The starting design is a 72-residue minibinder that lays two helices against a mostly helical face of its target, the CRISPR system Cms protein Csm2 from Bacteroidota (possibly a single domain of it).

Target sequence: MPTKIHPSILTNGITDVEPFREWGQHLATARDEKGRDAKLTTAQIRKFFGEVKKIQADFENKKGEIILLTPKLAYAVGRDKGKIGLKSLYDLLTPLIAEINKDKARFRVFVQVFEAIVAYHKEFVKE

Starting design: MELSKEELQKERDRFNELIENNADKFTSSQMNEFFDKELEMIEDFITGSEKLEKSQKEFLEAIDKLEEIINQ

The predicted pose of the binder on its target:
């Protein structure tokens, strides 16, 4: 498992991208205990990142929806039968989501973290 | 054409501000297309992709199209 991304990043800013690369690779290459493909797909990660971007596009009216990303992710994980890739995205993002507190500056860092992970996921994913 | 990191961030800031101030003028599908172009450019920039010059051009063209819709 990659190193946890601590929520203090939302106030301290990004100083090291290597954790994001490690998470991107893990999400893109995840396997279950039997070695079967359990990766997060490009469609899955882009769909959820797109929901984040729509909040950013209307932040003052939609900042209340940020905390609701967590139950949306939980629902998606259940529908995916708990596959490791999407579950790992849930585990990665929920501590960060919980600390955004409708703060625009914290949300901006969250978006930067997530987009870096999406970029590294694309580098490693094979579809 | 090649933008510096700082110039690219300024274009990203302008792009996002235009969308934020004019969100009511775009369908969800149009917004997804614009965001996909931004993301493709970000992905290429972060990974050092040879495709960056093309994805950067396409992002700048998406901004031009966005402005056309705002001004119609």
């Amino acid at each position: 498992m990659p190193t946890k991304i601590h929520p203090s990043i939302l106030t301290n800013g990004i100083t090291d991208v290597e954790p994001f690369r490690e998470w991107g690779q893990h999400l893109a290459t995840a396997r279950d205990e039997k070695g079967r493909d359990a990766k997060l797909t490009t469609a899955q990660i882009r769909k959820f990142f797109g929901e984040v971007k729509k909040i950013q596009a209307d932040f003052e009216n939609k900042k209340g929806e940020i905390i609701l990303l967590t139950p949306k992710l939980a629902y998606a994980v259940g529908r995916d039968k708990g596959k490791i890739g999407l579950k790992s995205l849930y585990d990665l993002l929920t501590p960060l989501i919980a600390e955004i507190n409708k703060d625009k500056a914290r949300f901006r860092v969250f978006v930067q973290v997530f987009e870096a992970i999406v970029a590294y996921h694309k580098e490693f994913v094979k579809e | 054409m090649e933008l510096s990191k700082e110039e690219l961030q300024k274009e990203r800031d302008r792009f996002n501000e235009l969308i934020e101030n004019n969100a009511d003028k775009f369908t969800s599908s149009q917004m997804n297309e614009f965001f996909d172009k931004e993301l493709e450019m970000i992905e290429d920039f972060i990974t050092g992709s040879e495709k960056l010059e093309k994805s950067q051009k396409e992002f700048l063209e998406a901004i031009d199209k966005l402005e056309e819709i705002i001004n119609q």

The binder's second helix supplies most of the interface. Its Phe35, Leu39, Ile42 and Ile46 provide nonpolar packing, while its Glu38 forms a salt bridge with target Lys53 and its Glu43 pairs with target Arg46 and Lys122. From the first helix, Arg12 reaches target Glu115 and Glu20 reaches target Lys104.

All structures and binding effects described here are computed predictions, not measurements. Each mutant is made from the best binder so far, called the working design.

## Mutant 1

Q: Is Asn16Glu/Glu20Trp a neutral change as far as binding goes?

A: No, it is predicted to be highly detrimental. In the starting design, binder Asn16 hydrogen-bonds to target Lys53 and binder Glu20 pairs with target Lys104. The mutant cannot be placed reliably on the target, so its contacts are unknown, and neither mutation can be blamed alone.

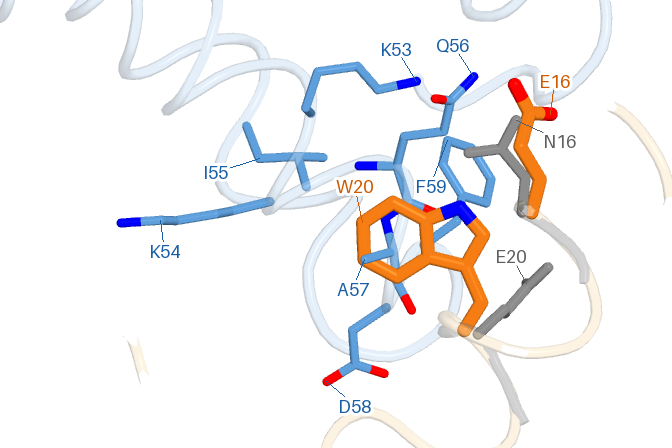
Asn16Glu/Glu20Trp is overlaid on the earlier pose near target Lys53 to Phe59, with old side chains gray, new ones orange and target residues blue. Throughout, dashed lines are the polar contacts of just the one model drawn; the text goes by what most predictions agree on, which may be fewer bonds.

## Mutant 2

Q: Does Thr47Ile weaken binding?

A: No, it strengthens predicted binding. On the binder's second helix, Thr47 rests against target Glu123. Isoleucine keeps that contact and also reaches target Ala119, whose small nonpolar surface probably suits the larger, more hydrophobic side chain. Thr47Ile enters the working design.

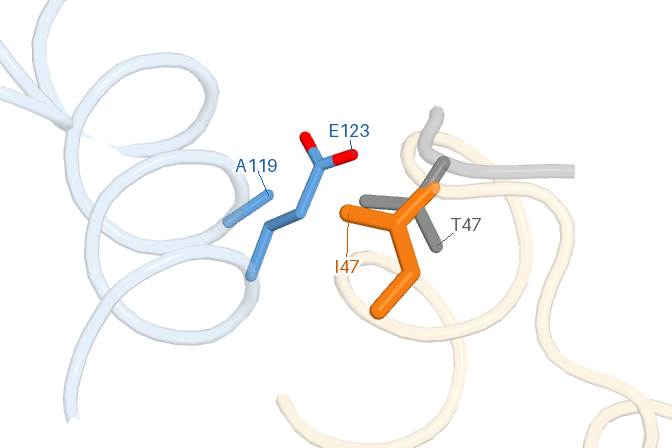
Thr47Ile is shown with target Ala119 and Glu123.

## Mutant 3

Q: How is binding affected by Glu38Ile?

A: Very negatively, according to the prediction. Binder Glu38 forms a salt bridge with target Lys53, which isoleucine cannot do, and no dependable bound arrangement emerges for the mutant. The lysine may need an opposite charge beside it. Glu38 stays.

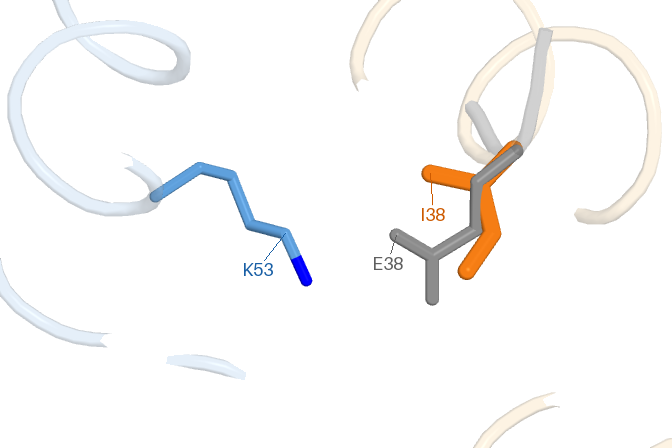
Glu38Ile is superimposed on the earlier pose beside target Lys53.

## Mutant 4

Q: Is Phe35Glu neutral for binding?

A: No, modelled binding is far worse. In the working design, the ring of binder Phe35 lies against target Lys53 and Ala57, whereas the mutant's position on the target is uncertain. An acid might seem a good partner for lysine, but this spot may face its hydrocarbon stem, where burying a charge is costly.

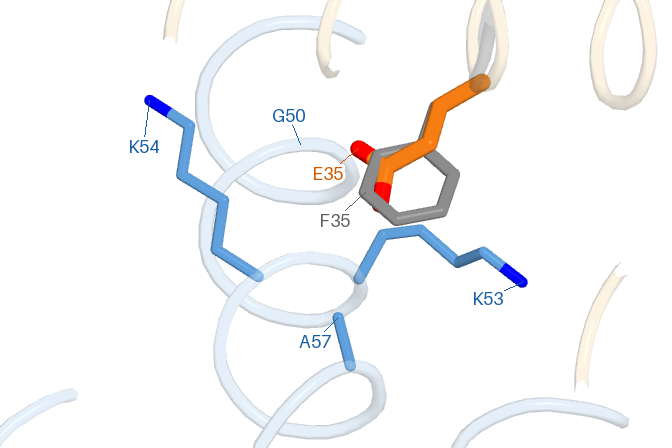
Phe35Glu is laid onto the earlier pose among target Gly50, Lys53, Lys54 and Ala57.

## Mutant 5

Q: Does Phe35Asp reduce binding?

A: Yes, the predicted loss is large. The ring that covers target Lys53 and Ala57 is again removed, and again the binder cannot be placed with confidence. Acids of both lengths fare alike, which suggests that the trouble is charge more than reach. The working design is unchanged.

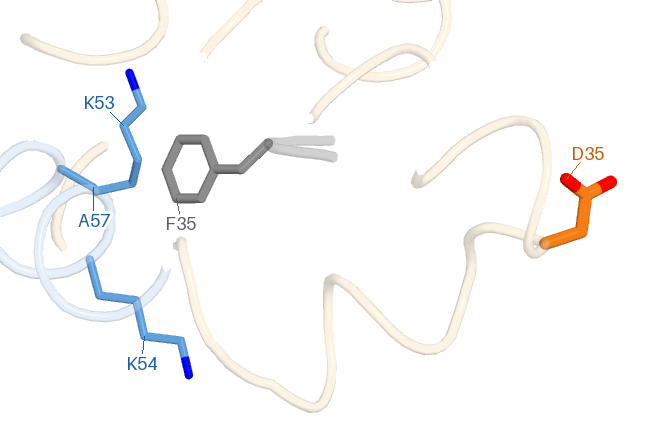
Phe35Asp is overlaid on the earlier pose with target Lys53, Lys54 and Ala57.

## Mutant 6

Q: What does Met31Trp do to binding?

A: It sharply lowers predicted binding. Binder Met31 only grazes target Ala57, and tryptophan finds no lasting contact. Elsewhere, binder Glu20, Ser28 and Phe35 let go of target Lys104, Lys54 and Ala57, respectively. The bulky ring may unsettle the neighbouring interface, and it is not kept.

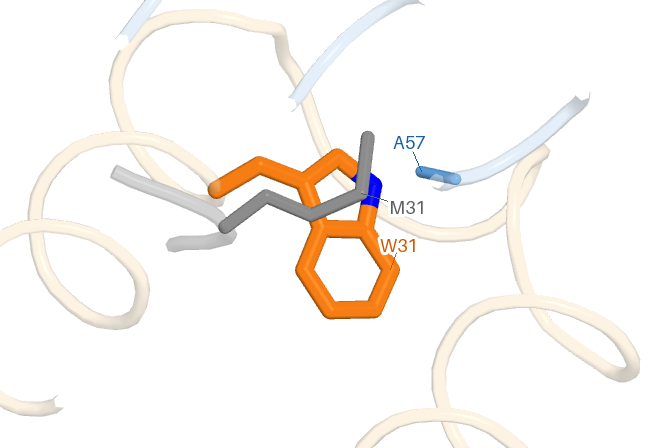
Met31Trp appears with target Ala57.

## Mutant 7

Q: Is Glu43Asp a neutral change for binding?

A: No, it is computed to be very damaging. Aspartate sits against target Val118, Ala119 and Lys122 but lacks glutamate's salt bridges to target Arg46 and Lys122. Binder Ile19 and Phe35 also leave target Ala57, and binder Glu20 loses target Lys104. The charge is the same, so a side chain one carbon shorter probably cannot deliver it to the same place.

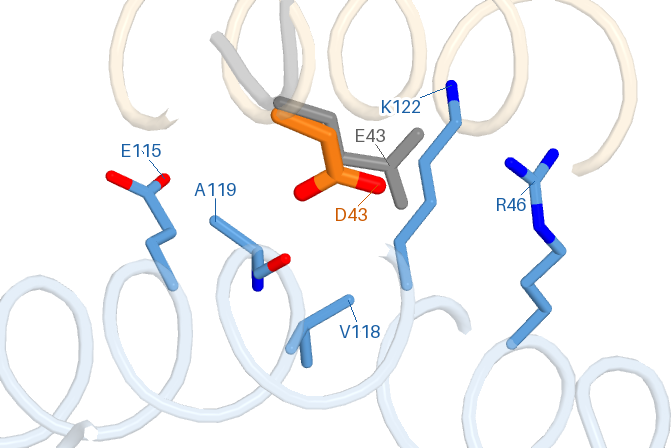
Glu43Asp is shown among target Arg46, Glu115, Val118, Ala119 and Lys122.

## Mutant 8

Q: Does Glu40Tyr weaken binding?

A: Yes, it is predicted to. Binder Glu40 only brushes target Arg46, while tyrosine packs against it, so the contacts alone do not explain the decline. One possibility is that the acid's longer-range attraction to arginine is worth more than the new packing. Glu40 stays.

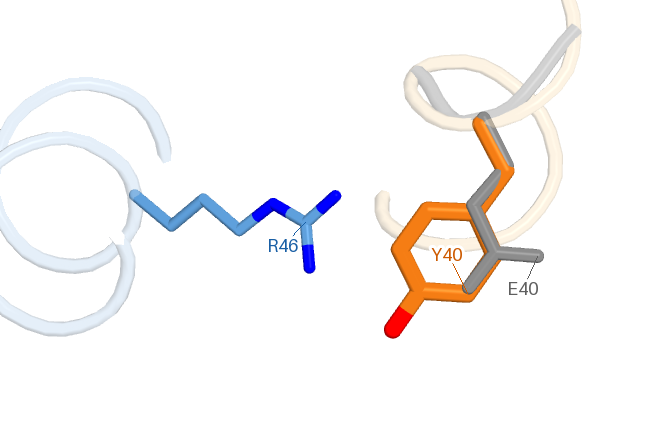
Glu40Tyr is drawn beside target Arg46.

## Mutant 9

Q: How is binding affected by Ala23Ile?

A: Positively, in the model. Ala23, on the binder's first helix, scarcely reaches target Ala57, but isoleucine settles against both it and the target's loop residue Asp58. Binder Phe35 gains contact with target Lys54, while binder Ile19 comes off target Ala57. The larger side chain likely fills spare room at the interface edge. Ala23Ile joins Thr47Ile in the working design.

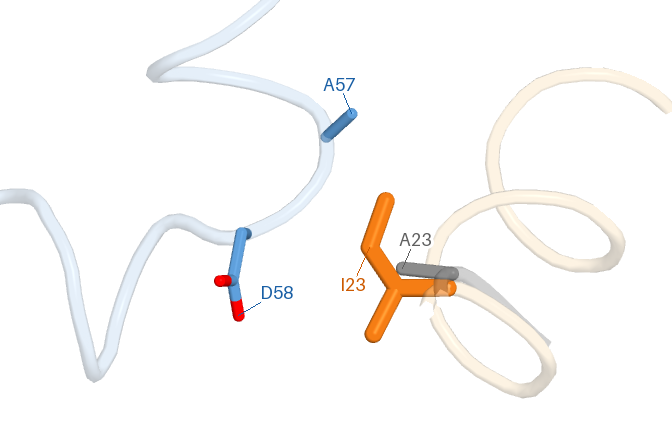
Ala23Ile is shown with target Ala57 and Asp58.

## Mutant 10

Q: Is Arg12Lys/Asn32Tyr neutral as far as binding goes?

A: Yes, predicted binding is about the same. Binder Lys12 keeps the salt bridge to target Glu115 without arginine's close approach to the like-charged target Lys53. Binder Tyr32 turns a glancing touch on target Lys54 into packing, and binder Ile19 and Glu20 meet target Ala57. However, binder Ser28 loses its hydrogen bond to target Lys54, and binder Glu38 nears the like charge of target Glu115. Gains and losses may cancel, and the pair is not kept.

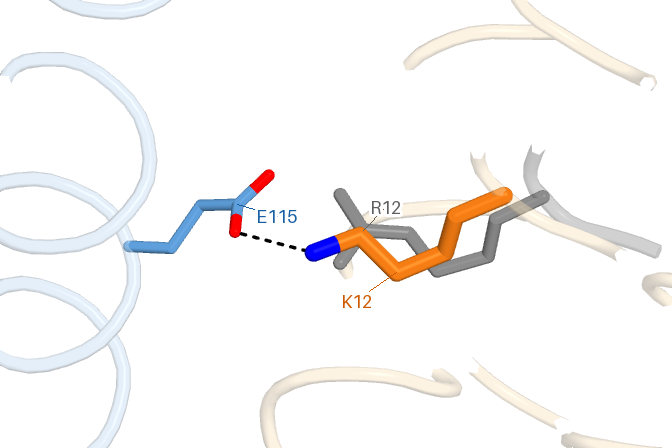
Arg12Lys appears beside target Glu115.

## Mutant 11

Q: Does Leu39Ser/Glu43His weaken binding?

A: Yes, greatly, by prediction. Binder Leu39 nestles against target Arg46, Phe49 and Val118, whereas the small, polar serine just skims Phe49. Binder His43 still lies on target Ala119 and Lys122 but makes no salt bridges, and binder Ile47 slips off target Ala119. Hydrophobic packing and charge pairing go together here, so their costs cannot be separated.

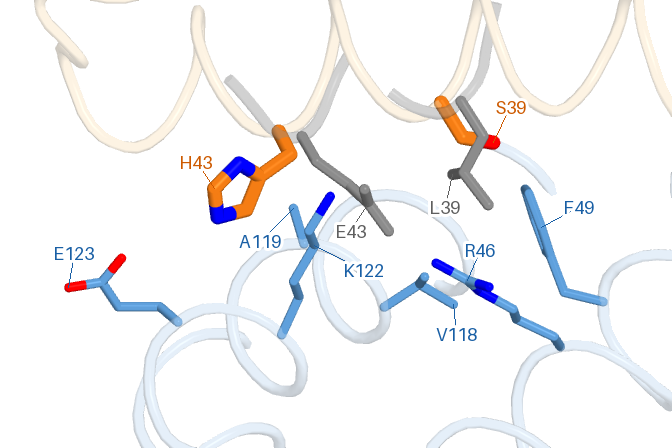
Leu39Ser/Glu43His is shown with target Arg46, Phe49, Val118, Ala119 and Lys122.

## Mutant 12

Q: How does binding respond to Glu38Tyr?

A: Computed binding falls steeply. Tyrosine lies against target Lys53 and Glu115 and hydrogen-bonds to the latter, but the salt bridge to Lys53 is gone. Binder Ile47 gains target Tyr120, while binder Ile23 loses target Ala57 and Asp58. The new contacts apparently do not repay these losses, and Glu38 stays.

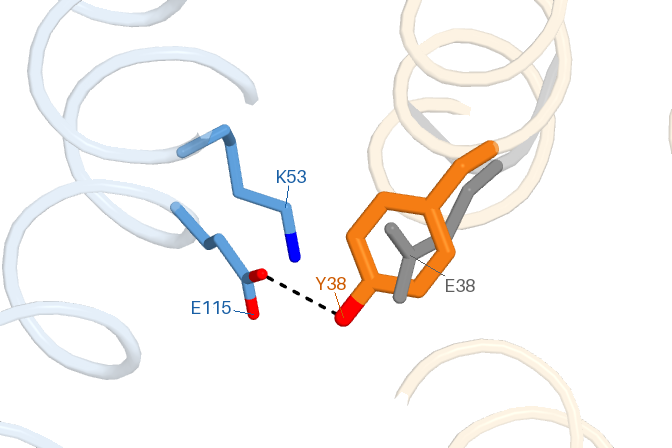
Glu38Tyr is drawn with target Lys53 and Glu115.

## Mutant 13

Q: Is Leu39Met/Glu43Tyr a neutral change?

A: No, it is expected to harm binding severely. Binder Met39 keeps target Phe49 and Val118, trading Arg46 for Glu115 and Ala119. Binder Tyr43 covers target Ala119, Lys122 and Glu123 without glutamate's salt bridges, and binder Ile47 loses target Ala119. The missing bridges are a plausible cause, though methionine's share is unknown.

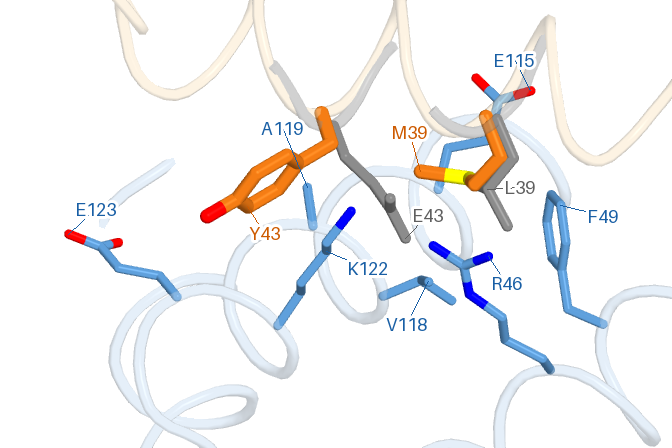
Leu39Met/Glu43Tyr appears among target Arg46, Phe49, Glu115, Val118, Ala119, Lys122 and Glu123.

## Mutant 14

Q: Does Phe35Gln/Ile42Val weaken binding?

A: No, modelled binding is stronger. Binder Phe35 now rests on target Lys53 and Lys54; glutamine stays against Lys53 and adds a hydrogen bond to its backbone. Binder Val42 touches target Glu115, as isoleucine does. Binder Ile19 regains target Ala57, while binder Ser28 and Leu39 lose target Lys54 and Arg46, respectively.

Unlike the acids tried at position 35, glutamine is uncharged and can donate a hydrogen bond, which may explain the contrast. Neither mutation is tested alone, however, and both enter the working design.

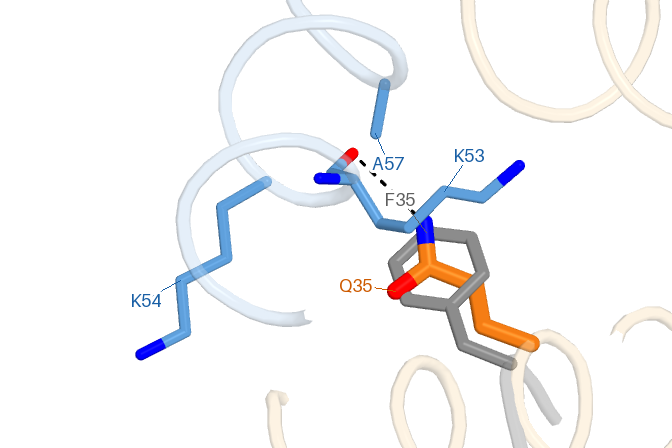
Phe35Gln is shown with target Lys53, Lys54 and Ala57.

## Mutant 15

Q: How is binding affected by Glu38Tyr in this updated working design?

A: Negatively, though the predicted drop is less severe than before. Tyrosine again exchanges the salt bridge with target Lys53 for packing on target Lys53 and Glu115 and a hydrogen bond to Glu115. Binder Asn16 picks up target Lys53 and Gln56, but binder Gln35 loses its hydrogen bond to the target backbone. The charge pair still seems preferable, and Glu38 stays.

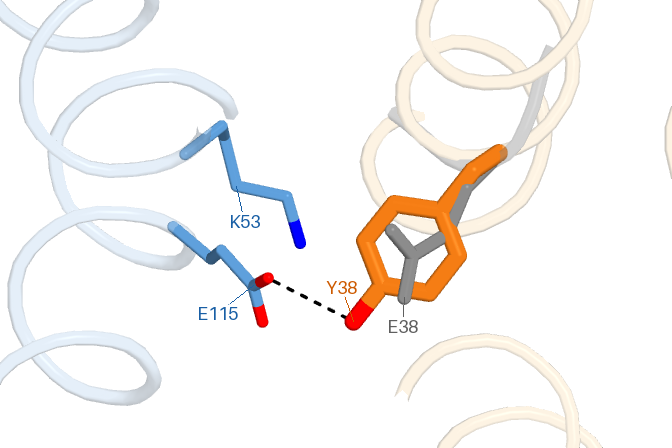
Glu38Tyr appears beside target Lys53 and Glu115.

## Mutant 16

Q: Is Glu43Leu neutral for binding?

A: No, it is predicted to be strongly detrimental. Leucine meets target Ala119 and Tyr120, glutamate's salt bridges vanish, and the binder shifts. Binder Asp36 now pairs with target Arg46, but binder Asp13, Ile19 and Glu20 part from target Arg108, Ala57 and Lys104, respectively. This suggests that Glu43 helps to position the whole binder.

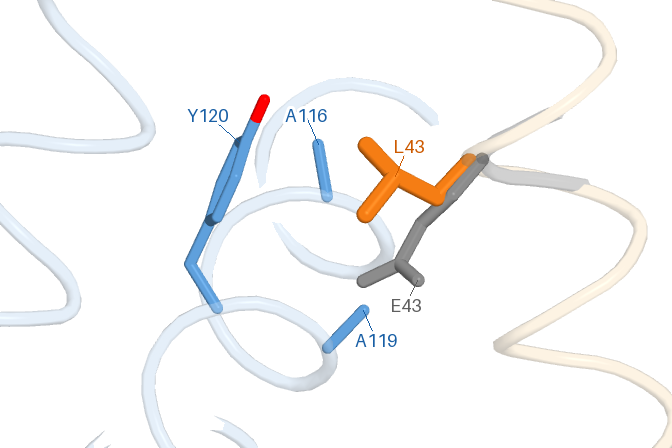
Glu43Leu is shown near target Ala116, Ala119 and Tyr120, with the old binder laid onto the new pose.

## Mutant 17

Q: Does Asn16Leu weaken binding?

A: No, predicted binding looks essentially unaffected. In the working design, binder Asn16 makes only faint contact with target Lys53 and Gln56. Leucine leans on Gln56 with no evident benefit, so this position seems to contribute little here. Asn16 stays.

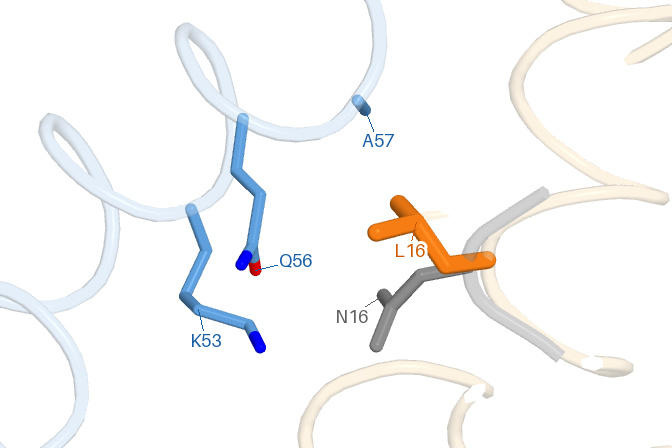
Asn16Leu is drawn with target Lys53, Gln56 and Ala57.

## Mutant 18

Q: What effect does Ser4Thr/Glu38Tyr have on binding?

A: A negative one, as modelled. Binder position 4 lies in a loop and makes no consistent target contact as either serine or threonine. Binder Tyr38 once more packs against target Lys53 and Glu115 and hydrogen-bonds to Glu115, at the cost of the salt bridge and of binder Gln35's bond to the target backbone. The result resembles Glu38Tyr alone, so tyrosine is the likely cause. Neither mutation is kept.

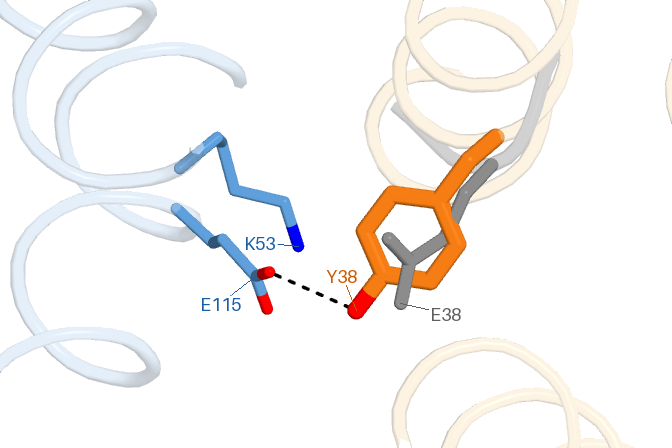
Glu38Tyr is shown next to target Lys53 and Glu115.

## What this target wants

The best design overall carries Ala23Ile/Phe35Gln/Ile42Val/Thr47Ile. It is predicted to bind far better than the starting design, and its interface is modelled with confidence.

Final design: MELSKEELQKERDRFNELIENNIDKFTSSQMNEFQDKELEMVEDFIIGSEKLEKSQKEFLEAIDKLEEIINQ

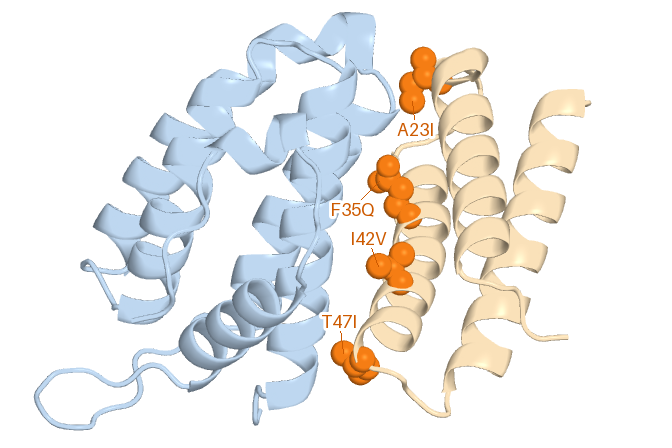
The whole final complex has the target in pale blue and the binder in pale orange, with side chains that differ from the start as orange spheres.

The predictions favor glutamate at binder positions 38 and 43, the first paired with target Lys53 and the second with target Arg46 and Lys122. Every mutant that replaces either one fares worse. Binder Arg12, Asp13 and Glu20 add salt bridges to target Glu115, Arg108 and Lys104, respectively, though none is tested alone.

Around these charges, the favored design uses aliphatic side chains: Leu39 on target Phe49 and Val118, Val42 on target Glu115, and Ile46 on target Ala116, Ala119 and Tyr120. Isoleucine is preferred over the smaller starting residues at binder positions 23 and 47, where it reaches target Ala57 and Ala119, respectively. Binder position 35 suits an uncharged side chain that lies along target Lys53, with glutamine, in company with Val42, also bonding to that lysine's backbone.

The predictions argue against an acid at binder position 35, tryptophan at 31 and tyrosine at 40. Most consistently, they argue against shortening Glu43 or giving up the charge at 38 or 43 in exchange for more packing.